# Fitting a minibinder to a charged helix and loop of YigI

A protein surface that mixes charges with exposed hydrocarbon poses a double problem. A partner must cover the nonpolar patches while compensating any polar group it takes out of water. The site on YigI, a medium/long-chain acyl-CoA thioesterase from Pseudomonadota, was of this kind: an acid-rich N-terminal loop led into a helix bearing both charged and aromatic side chains.

Target sequence: MSQNAREADTALLEPLDRLRFELDHPPFHQFLRPEPVSVDAEAGSVVIRLPFRPEFARIPDRPDYHGGVIAAFIDITAHAAAAVKAGRMAPTVDLRIDYMRVASGSALIGRGTVQRMGRTLAVVDVEITTEGDGRQIALGRGVLSVRSD

Starting binder, 94 residues: MSKKTLDSAKIYIMKEKKGNKVELIYYMFADSSGGGPVKRSEYFVLESESDSLEITDEELEEIKKDILERLKEAFGDVDEDKIKIKVVPPKKSR

Predicted structure:
Amino acid sequence: MSQNAREADTALLEPLDRLRFELDHPPFHQFLRPEPVSVDAEAGSVVIRLPFRPEFARIPDRPDYHGGVIAAFIDITAHAAAAVKAGRMAPTVDLRIDYMRVASGSALIGRGTVQRMGRTLAVVDVEITTEGDGRQIALGRGVLSVRSD
Amino acid sequence: MSKKTLDSAKIYIMKEKKGNKVELIYYMFADSSGGGPVKRSEYFVLESESDSLEITDEELEEIKKDILERLKEAFGDVDEDKIKIKVVPPKKSR
């Protein structure tokens, strides 16, 4: 649809709706189905939940998350933090990931925090933990473009 | 086939000037229950019939009808009390 080809300007929406839009709008996110938990748009901080699904497993019949799924979740968490704070799309420039532990069966919690937002770039830290016990699964550092033009 | 039940919907409605046209934009957020993946948000950009950035009461009623039709297509029967509509003030030129 031509309506969906246009870059969205979400700055006038309430912060949680900005986060919902960022999580729902990209077609790829319909595969992942991340869930918004909370947002602080001024701080550039988001909390996002990723429910486990068998399609995310790296080994048949075991609920161990594939590292690519964790990487995708880190990317969307970093992007969402930057985009909600900027009020516009924030394409990823660079992403560094440290995998700490295997995650099995639990939903994951992604916490993204903008550490710096300048005129052209944002730096975002991401932590992935298991829901419930808070065990650290992965850490990410994203650099995202926040140019207005 | 089973239909998902609409639990709530929030719609932002706004007009923006784009070149020499005025565009009418919906940002729609829907929560539902029952089966499968649900697209929770969607937006539409439509050409406004008016040059005004203001949304009149008559326009709002037509917009509400359009929104209800779209929700009924996706969810079937829809309780209108579950729909919240917010008209966003237009951006002013500097």
């Amino acid at each position: 649809m031509s309506q969906n080809a246009r870059e969205a300007d979400t700055a006038l929406l309430e912060p949680l709706d900005r986060l919902r839009f960022e999580l729902d709008h990209p077609p790829f996110h319909q595969f992942l189905r991340p869930e918004p938990v909370s947002v602080d748009a001024e701080a550039g901080s988001v909390v996002i939940r990723l429910p486990f699904r068998p399609e995310f497993a790296r080994i048949p019949d075991r609920p161990d998350y594939h590292g690519g799924v964790i990487a995708a979740f880190i990317d969307i968490t970093a992007h969402a933090a930057a985009a909600v704070k900027a009020g516009r799309m924030a394409p990823t420039v660079d992403l560094r990931i440290d995998y700490m532990r295997v995650a099995s069966g639990s939903a994951l919690i992604g916490r993204g925090t903008v550490q710096r937002m300048g005129r052209t770039l944002a730096v975002v830290d991401v932590e992935i933990t298991t829901e419930g016990d808070g065990r650290q699964i992965a850490l990410g550092r994203g650099v995202l473009s926040v140019r207005s033009d | 086939m089973s239909k998902k039940t609409l639990d709530s919907a929030k719609i932002y409605i706004m007009k923006e000037k784009k070149g020499n046209k005025v565009e009418l934009i919906y940002y729609m957020f829907a929560d539902s229950s029952g089966g499968g993946p649900v697209k929770r948000s969607e937006y539409f950009v439509l050409e406004s019939e008016s040059d005004s950035l203001e949304i009149t009461d008559e326009e709002l009623e037509e917009i509400k009808k359009d929104i209800l039709e779209r929700l009924k297509e996706a969810f079937g029967d829809v309780d209108e009390d579950k729909i919240k509509i917010k008209v966003v003030p237009p951006k002013k030129s500097r």

All structures and binding outcomes described here were computed, and none was measured. Each candidate carried substitutions in the binder and was compared with the baseline, the best design up to that point.

## The sheet over the target's Leu13 and Phe21

Changing tyrosine 27 to alanine was predicted to impair binding. On the binder's second strand, the tyrosine had lain against the target's Ala8, Leu13 and Phe21 and hydrogen-bonded to the backbone of Asp9. A methyl group could neither span that patch nor make the bond, which probably accounted for the loss, although the candidate could not be placed reliably on the target.

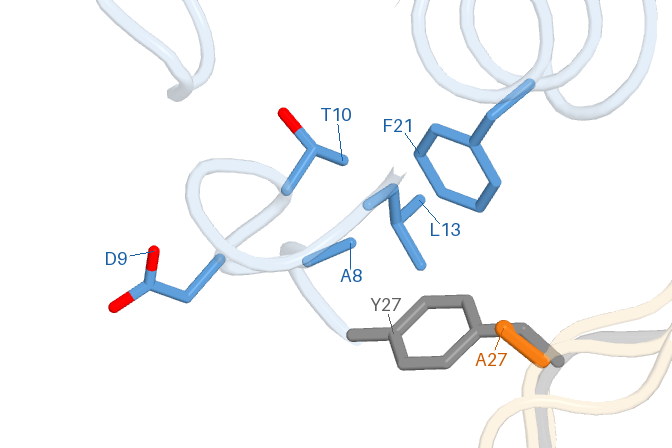
Tyrosine 27 to alanine beside the target's Ala8, Asp9, Leu13 and Phe21, with the old side chain gray, the new one orange and target residues blue. In every panel, a dashed line is a polar contact in that particular model; only those that persist from model to model count as bonds in the text.

Valine 45 to alanine left predicted binding essentially unchanged. This third-strand valine had only grazed the target's Gln3 and Arg6, and alanine still brushed Arg6, so there was apparently little to lose. The binder's Tyr43 also gave up contacts with the target's Arg6 and His25, at no evident cost.

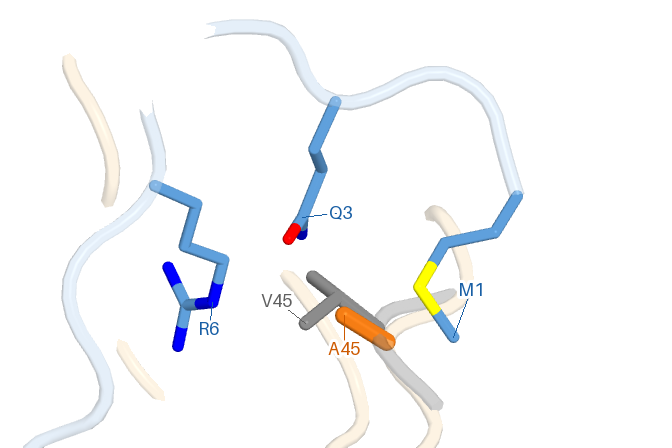
Valine 45 to alanine near the target's Met1, Gln3 and Arg6.

Tyrosine 43 to arginine scored above the baseline and was carried forward. The tyrosine, also on the third strand, had rested on the target's Gln3, Ala8, Phe21 and His25 and hydrogen-bonded to the backbone of Gln3, Asn4 and Arg6. Arginine kept only the packing on Phe21, so the contacts did not explain the gain. Its positive charge may have suited the acidic loop nearby.

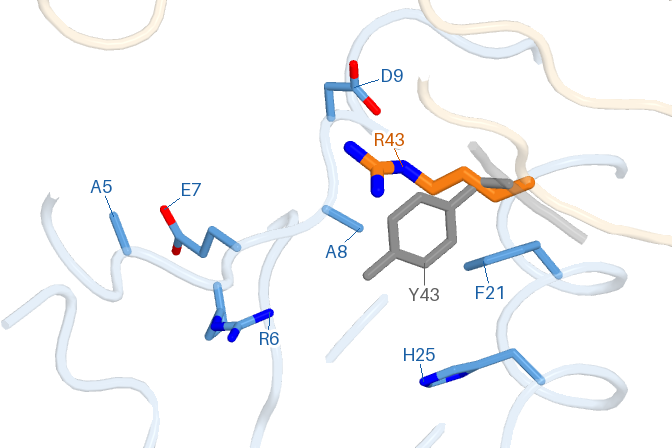
Tyrosine 43 to arginine among the target's Arg6, Glu7, Ala8, Phe21 and His25.

With methionine 14 to phenylalanine, the candidate scored level with the baseline and was set aside. Both side chains reached from the first strand to the target's Leu12, and the ring found no additional partner.

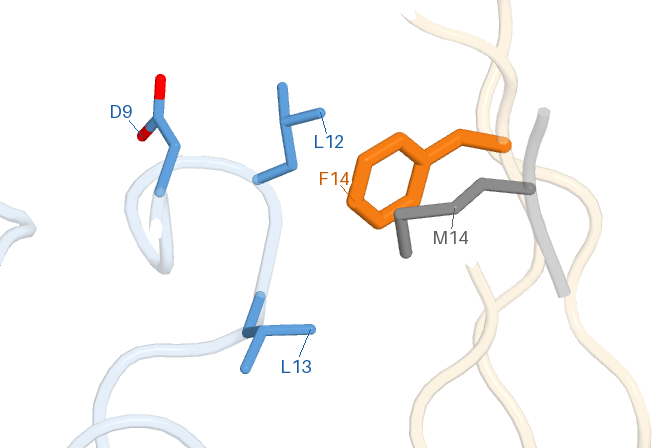
Methionine 14 to phenylalanine beside the target's Leu12 and Leu13.

Phenylalanine 29 to tyrosine was predicted to impair binding severely. From the second strand, the phenylalanine had nestled among the target's Leu13, Asp17, Arg20 and Phe21. The candidate yielded no trustworthy arrangement of the complex. A plausible reading was that the added hydroxyl lacked room there, or was stripped of water without gaining a partner.

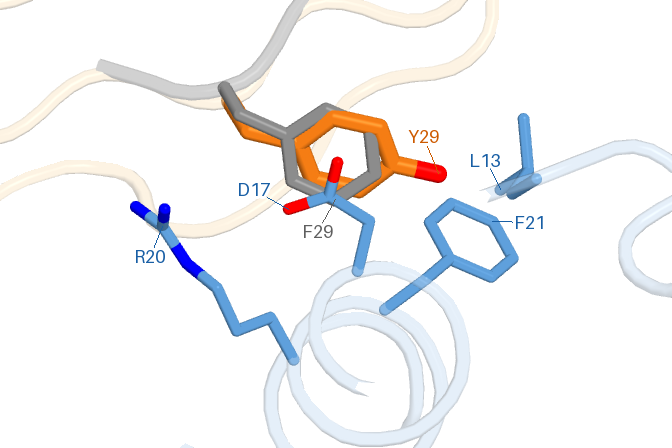
Phenylalanine 29 to tyrosine, overlaid on the earlier design's pose, with the target's Leu13, Asp17, Arg20 and Phe21.

## The flanking strands

The next candidate combined tyrosine 12 to threonine, valine 38 to threonine and lysine 39 to arginine, and it was predicted to improve binding. All three passed into the baseline. On the first strand, Thr12 kept the tyrosine's contact with the target's Leu13 but surrendered its hydrogen bonds to Asp17 and the Glu14 backbone. Loop position 38 made no lasting contact in either form.

The third strand changed most. Lys39 had found no stable partner, whereas Arg39 formed a salt bridge with the target's Asp24, hydrogen-bonded to the Pro34 backbone and lay against Arg20, Asp24 and Pro36, despite sharing a charge with Arg20. A broad guanidinium group can serve several acceptors at once, which made it an attractive explanation, but this candidate could not apportion the credit. The binder's Arg43 also gained a hydrogen bond to the target's Ala8 backbone.

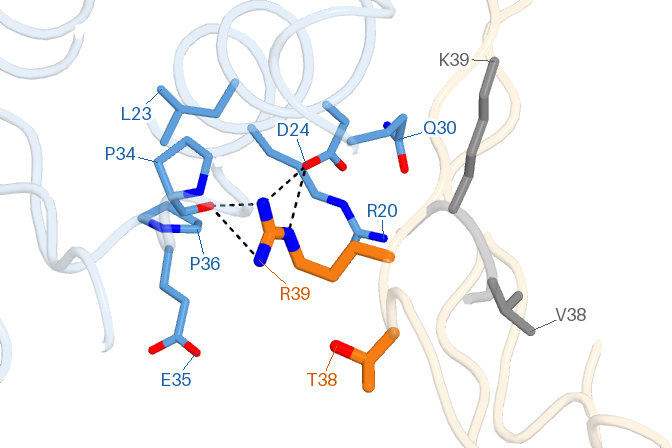
Lysine 39 to arginine and valine 38 to threonine near the target's Arg20, Asp24, Pro34 and Pro36.

Leucine 46 to aspartate made no appreciable difference to predicted binding, and the baseline stood. The third-strand leucine had touched the target's Met1 and Gln3, while aspartate held on to nothing. Packing against a probably mobile chain end seemed to be worth little.

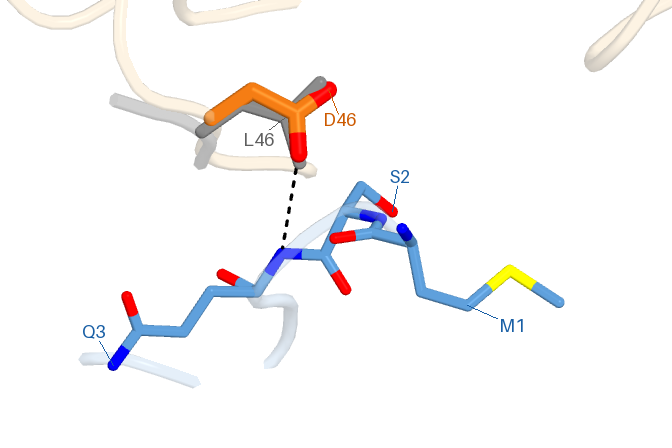
Leucine 46 to aspartate beside the target's Met1, Ser2 and Gln3.

Glutamate 16 to isoleucine scored about even with the baseline and was not retained. It replaced a first-strand negative charge close to the target's Asp9 with packing on Ala8 and Asp9. However, the binder's Tyr27 and Arg43 lost their hydrogen bonds to the backbone of that same loop, so gains and losses may have cancelled.

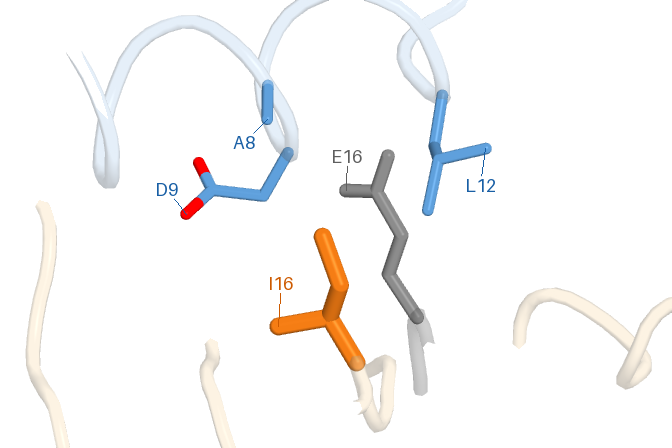
Glutamate 16 to isoleucine near the target's Ala8, Asp9 and Leu12.

## The binder's position 43 and the target's N-terminal loop

Together, methionine 14 to glutamine, threonine 38 to valine and arginine 43 to phenylalanine scored below the baseline. Gln14 kept the contact with the target's Leu12 but lost one with Leu13, and position 38 remained unengaged. Phe43 still covered the target's Ala8 and Phe21, and its backbone bonded to Asn4, but the arginine's hydrogen bonds to the Arg6 and Ala8 backbone disappeared. No single substitution could be blamed.

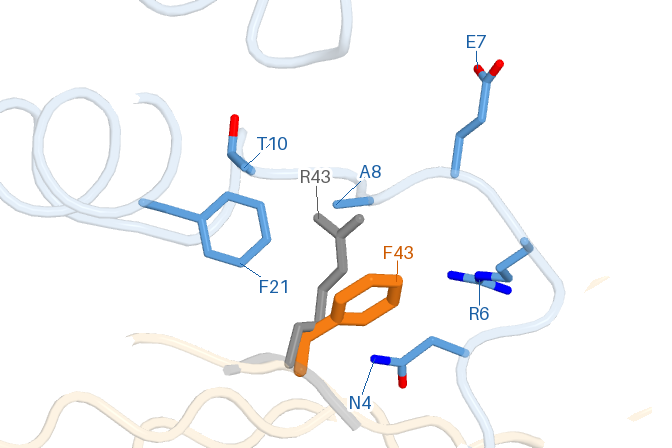
Arginine 43 to phenylalanine with the target's Asn4, Arg6, Ala8 and Phe21.

On its own, arginine 43 to tyrosine was predicted to impair binding. Tyrosine preserved the hydrogen bonds to the backbone of the target's Arg6 and Ala8 and added contacts with Asn4 and His25, while the binder's Arg39 slipped off the target's Pro36. Arginine had now outscored tyrosine in two backgrounds despite touching less, which suggested that charge or flexibility mattered more here than coverage.

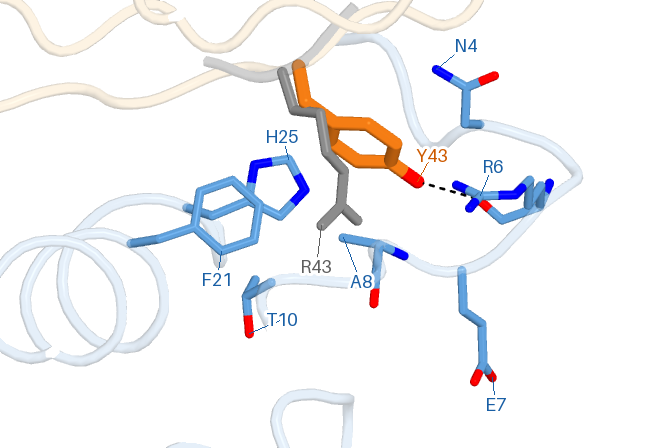
Arginine 43 to tyrosine with the target's Asn4, Arg6, Ala8, Phe21 and His25.

## The sheet around the target's Arg20 and Asp24

A candidate bearing glutamate 16 to arginine, tyrosine 26 to arginine and arginine 39 to lysine scored far below the baseline. Arg16 turned a repulsion into a salt bridge with the target's Asp9, and second-strand position 26 had no persistent contact before or after. Lys39 merely skimmed the target's Arg20, Asp24 and Gln30, without the salt bridge or the bond to Pro34. That loss was the most visible suspect, though the other substitutions could have contributed.

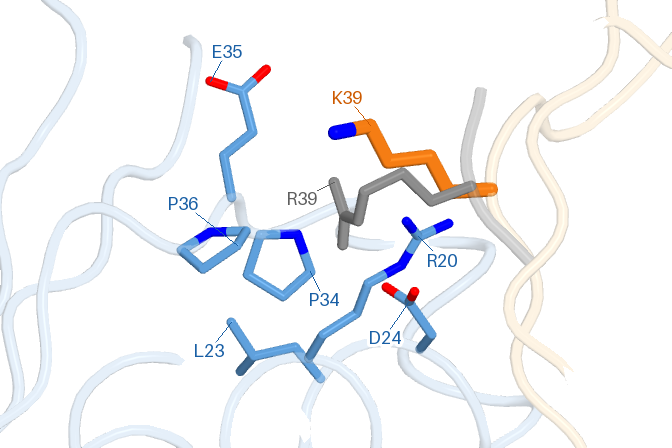
Arginine 39 to lysine near the target's Arg20, Asp24, Pro34 and Pro36.

Tyrosine 26 to phenylalanine was predicted to impair binding. Neither ring engaged the target steadily, leaving the result without a direct explanation. The binder's Arg43 lost its bond to the target's Ala8, but that had also happened with Ile16 at no net cost. The hydroxyl may instead have supported the binder's own structure.

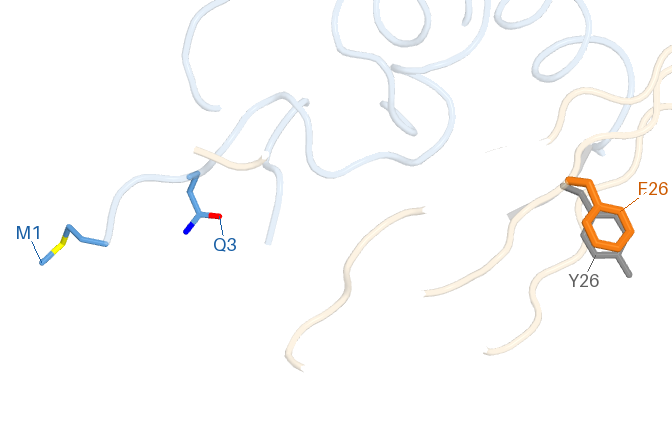
Tyrosine 26 to phenylalanine, shown with the target's Met1 and Gln3.

Arginine 39 to tyrosine dropped the candidate far below the baseline. The ring made only glancing contact with the target's Arg20, and the salt bridge to Asp24, the bond to Pro34 and the packing on Pro36 all vanished. This single substitution supported the importance of arginine here, since neither lysine's charge nor tyrosine's flat ring had reproduced its contacts.

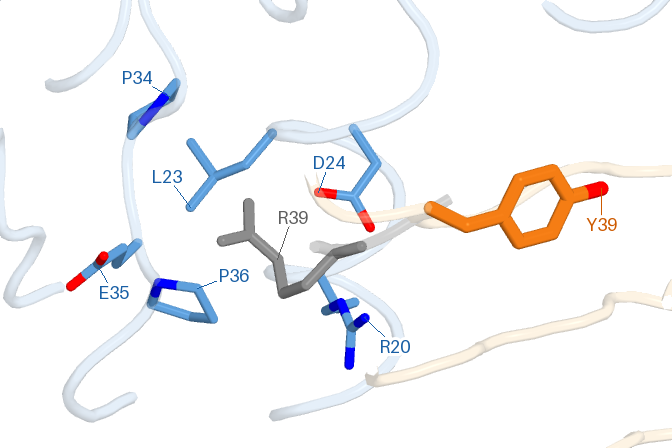
Arginine 39 to tyrosine near the target's Arg20, Asp24, Pro34 and Pro36.

Lysine 10 to isoleucine, methionine 14 to isoleucine and phenylalanine 29 to tyrosine were jointly predicted to impair binding greatly. They removed a first-strand salt bridge to the target's Asp17, altered the side chain over Leu12 and Leu13, and again added a hydroxyl to the ring beside Phe21. No dependable model of the complex emerged. Because Tyr29 alone had been so damaging, little could be learned about either isoleucine.

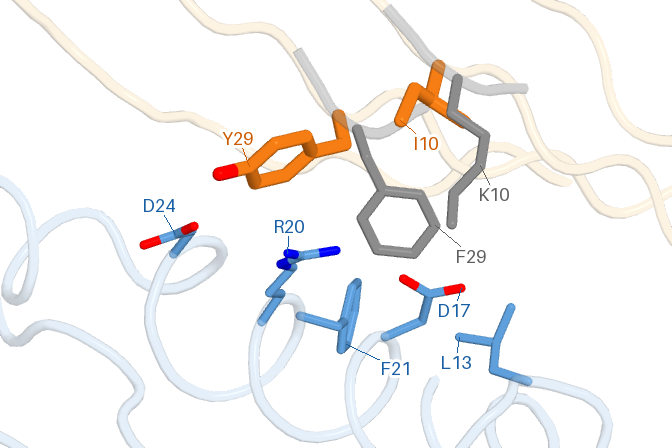
Phenylalanine 29 to tyrosine and lysine 10 to isoleucine with the target's Leu13, Asp17, Arg20 and Phe21.

Serine 41 to alanine was predicted to improve binding and became the baseline. The third-strand serine had rested on the target's Phe21 and Asp24, hydrogen-bonding to the latter. Alanine kept that packing and extended it to His25, while its backbone hydrogen-bonded to the Asp24 backbone and to His25. Removing the hydroxyl apparently let the strand settle more snugly against the helix.

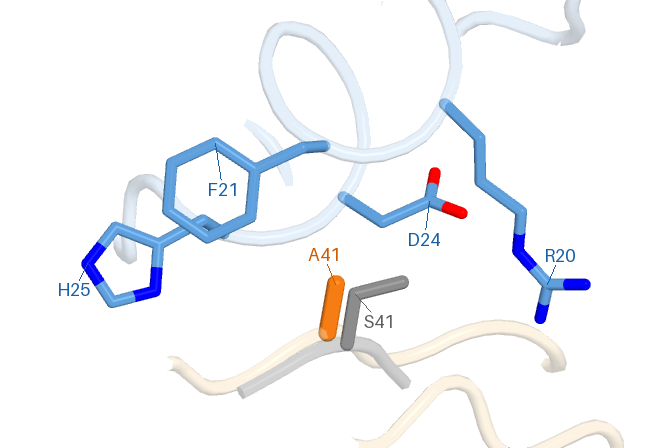
Serine 41 to alanine against the target's Arg20, Phe21, Asp24 and His25.

## The assembled interface

That candidate was the best overall. It differed from the start by Thr12, Thr38, Arg39, Ala41 and Arg43, scored far above it, and had a confidently predicted interface.

Final binder: MSKKTLDSAKITIMKEKKGNKVELIYYMFADSSGGGPTRRAERFVLESESDSLEITDEELEEIKKDILERLKEAFGDVDEDKIKIKVVPPKKSR

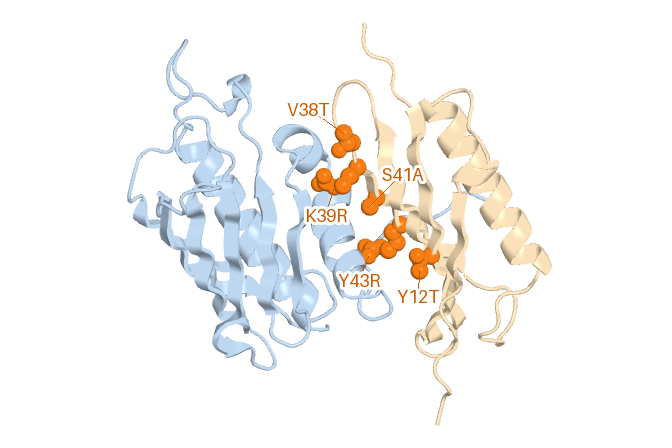
The whole final complex, with the target pale blue, the binder pale orange and side chains that differ from the start as orange spheres.

The predictions favored an aromatic centre, with the binder's Tyr27 and Phe29 covering the target's Leu13 and Phe21. Beside it they favored arginine at binder position 39, bridging to the target's Asp24 and the Pro34 backbone, a small nonpolar alanine at 41 against the helix, and arginine at 43 between the target's Phe21 and acidic loop. Salt bridges from the binder's Lys10, Asp31 and Lys86 to the target's Asp17, Arg20 and Glu14, respectively, completed the modelled interface, though none was tested alone.

Binder positions 14, 16, 45 and 46 tolerated the single substitutions tried. The changes to avoid, by these predictions, were truncating Tyr27, adding a hydroxyl to Phe29, removing one from Tyr26, and exchanging Arg39 or Arg43 for tyrosine.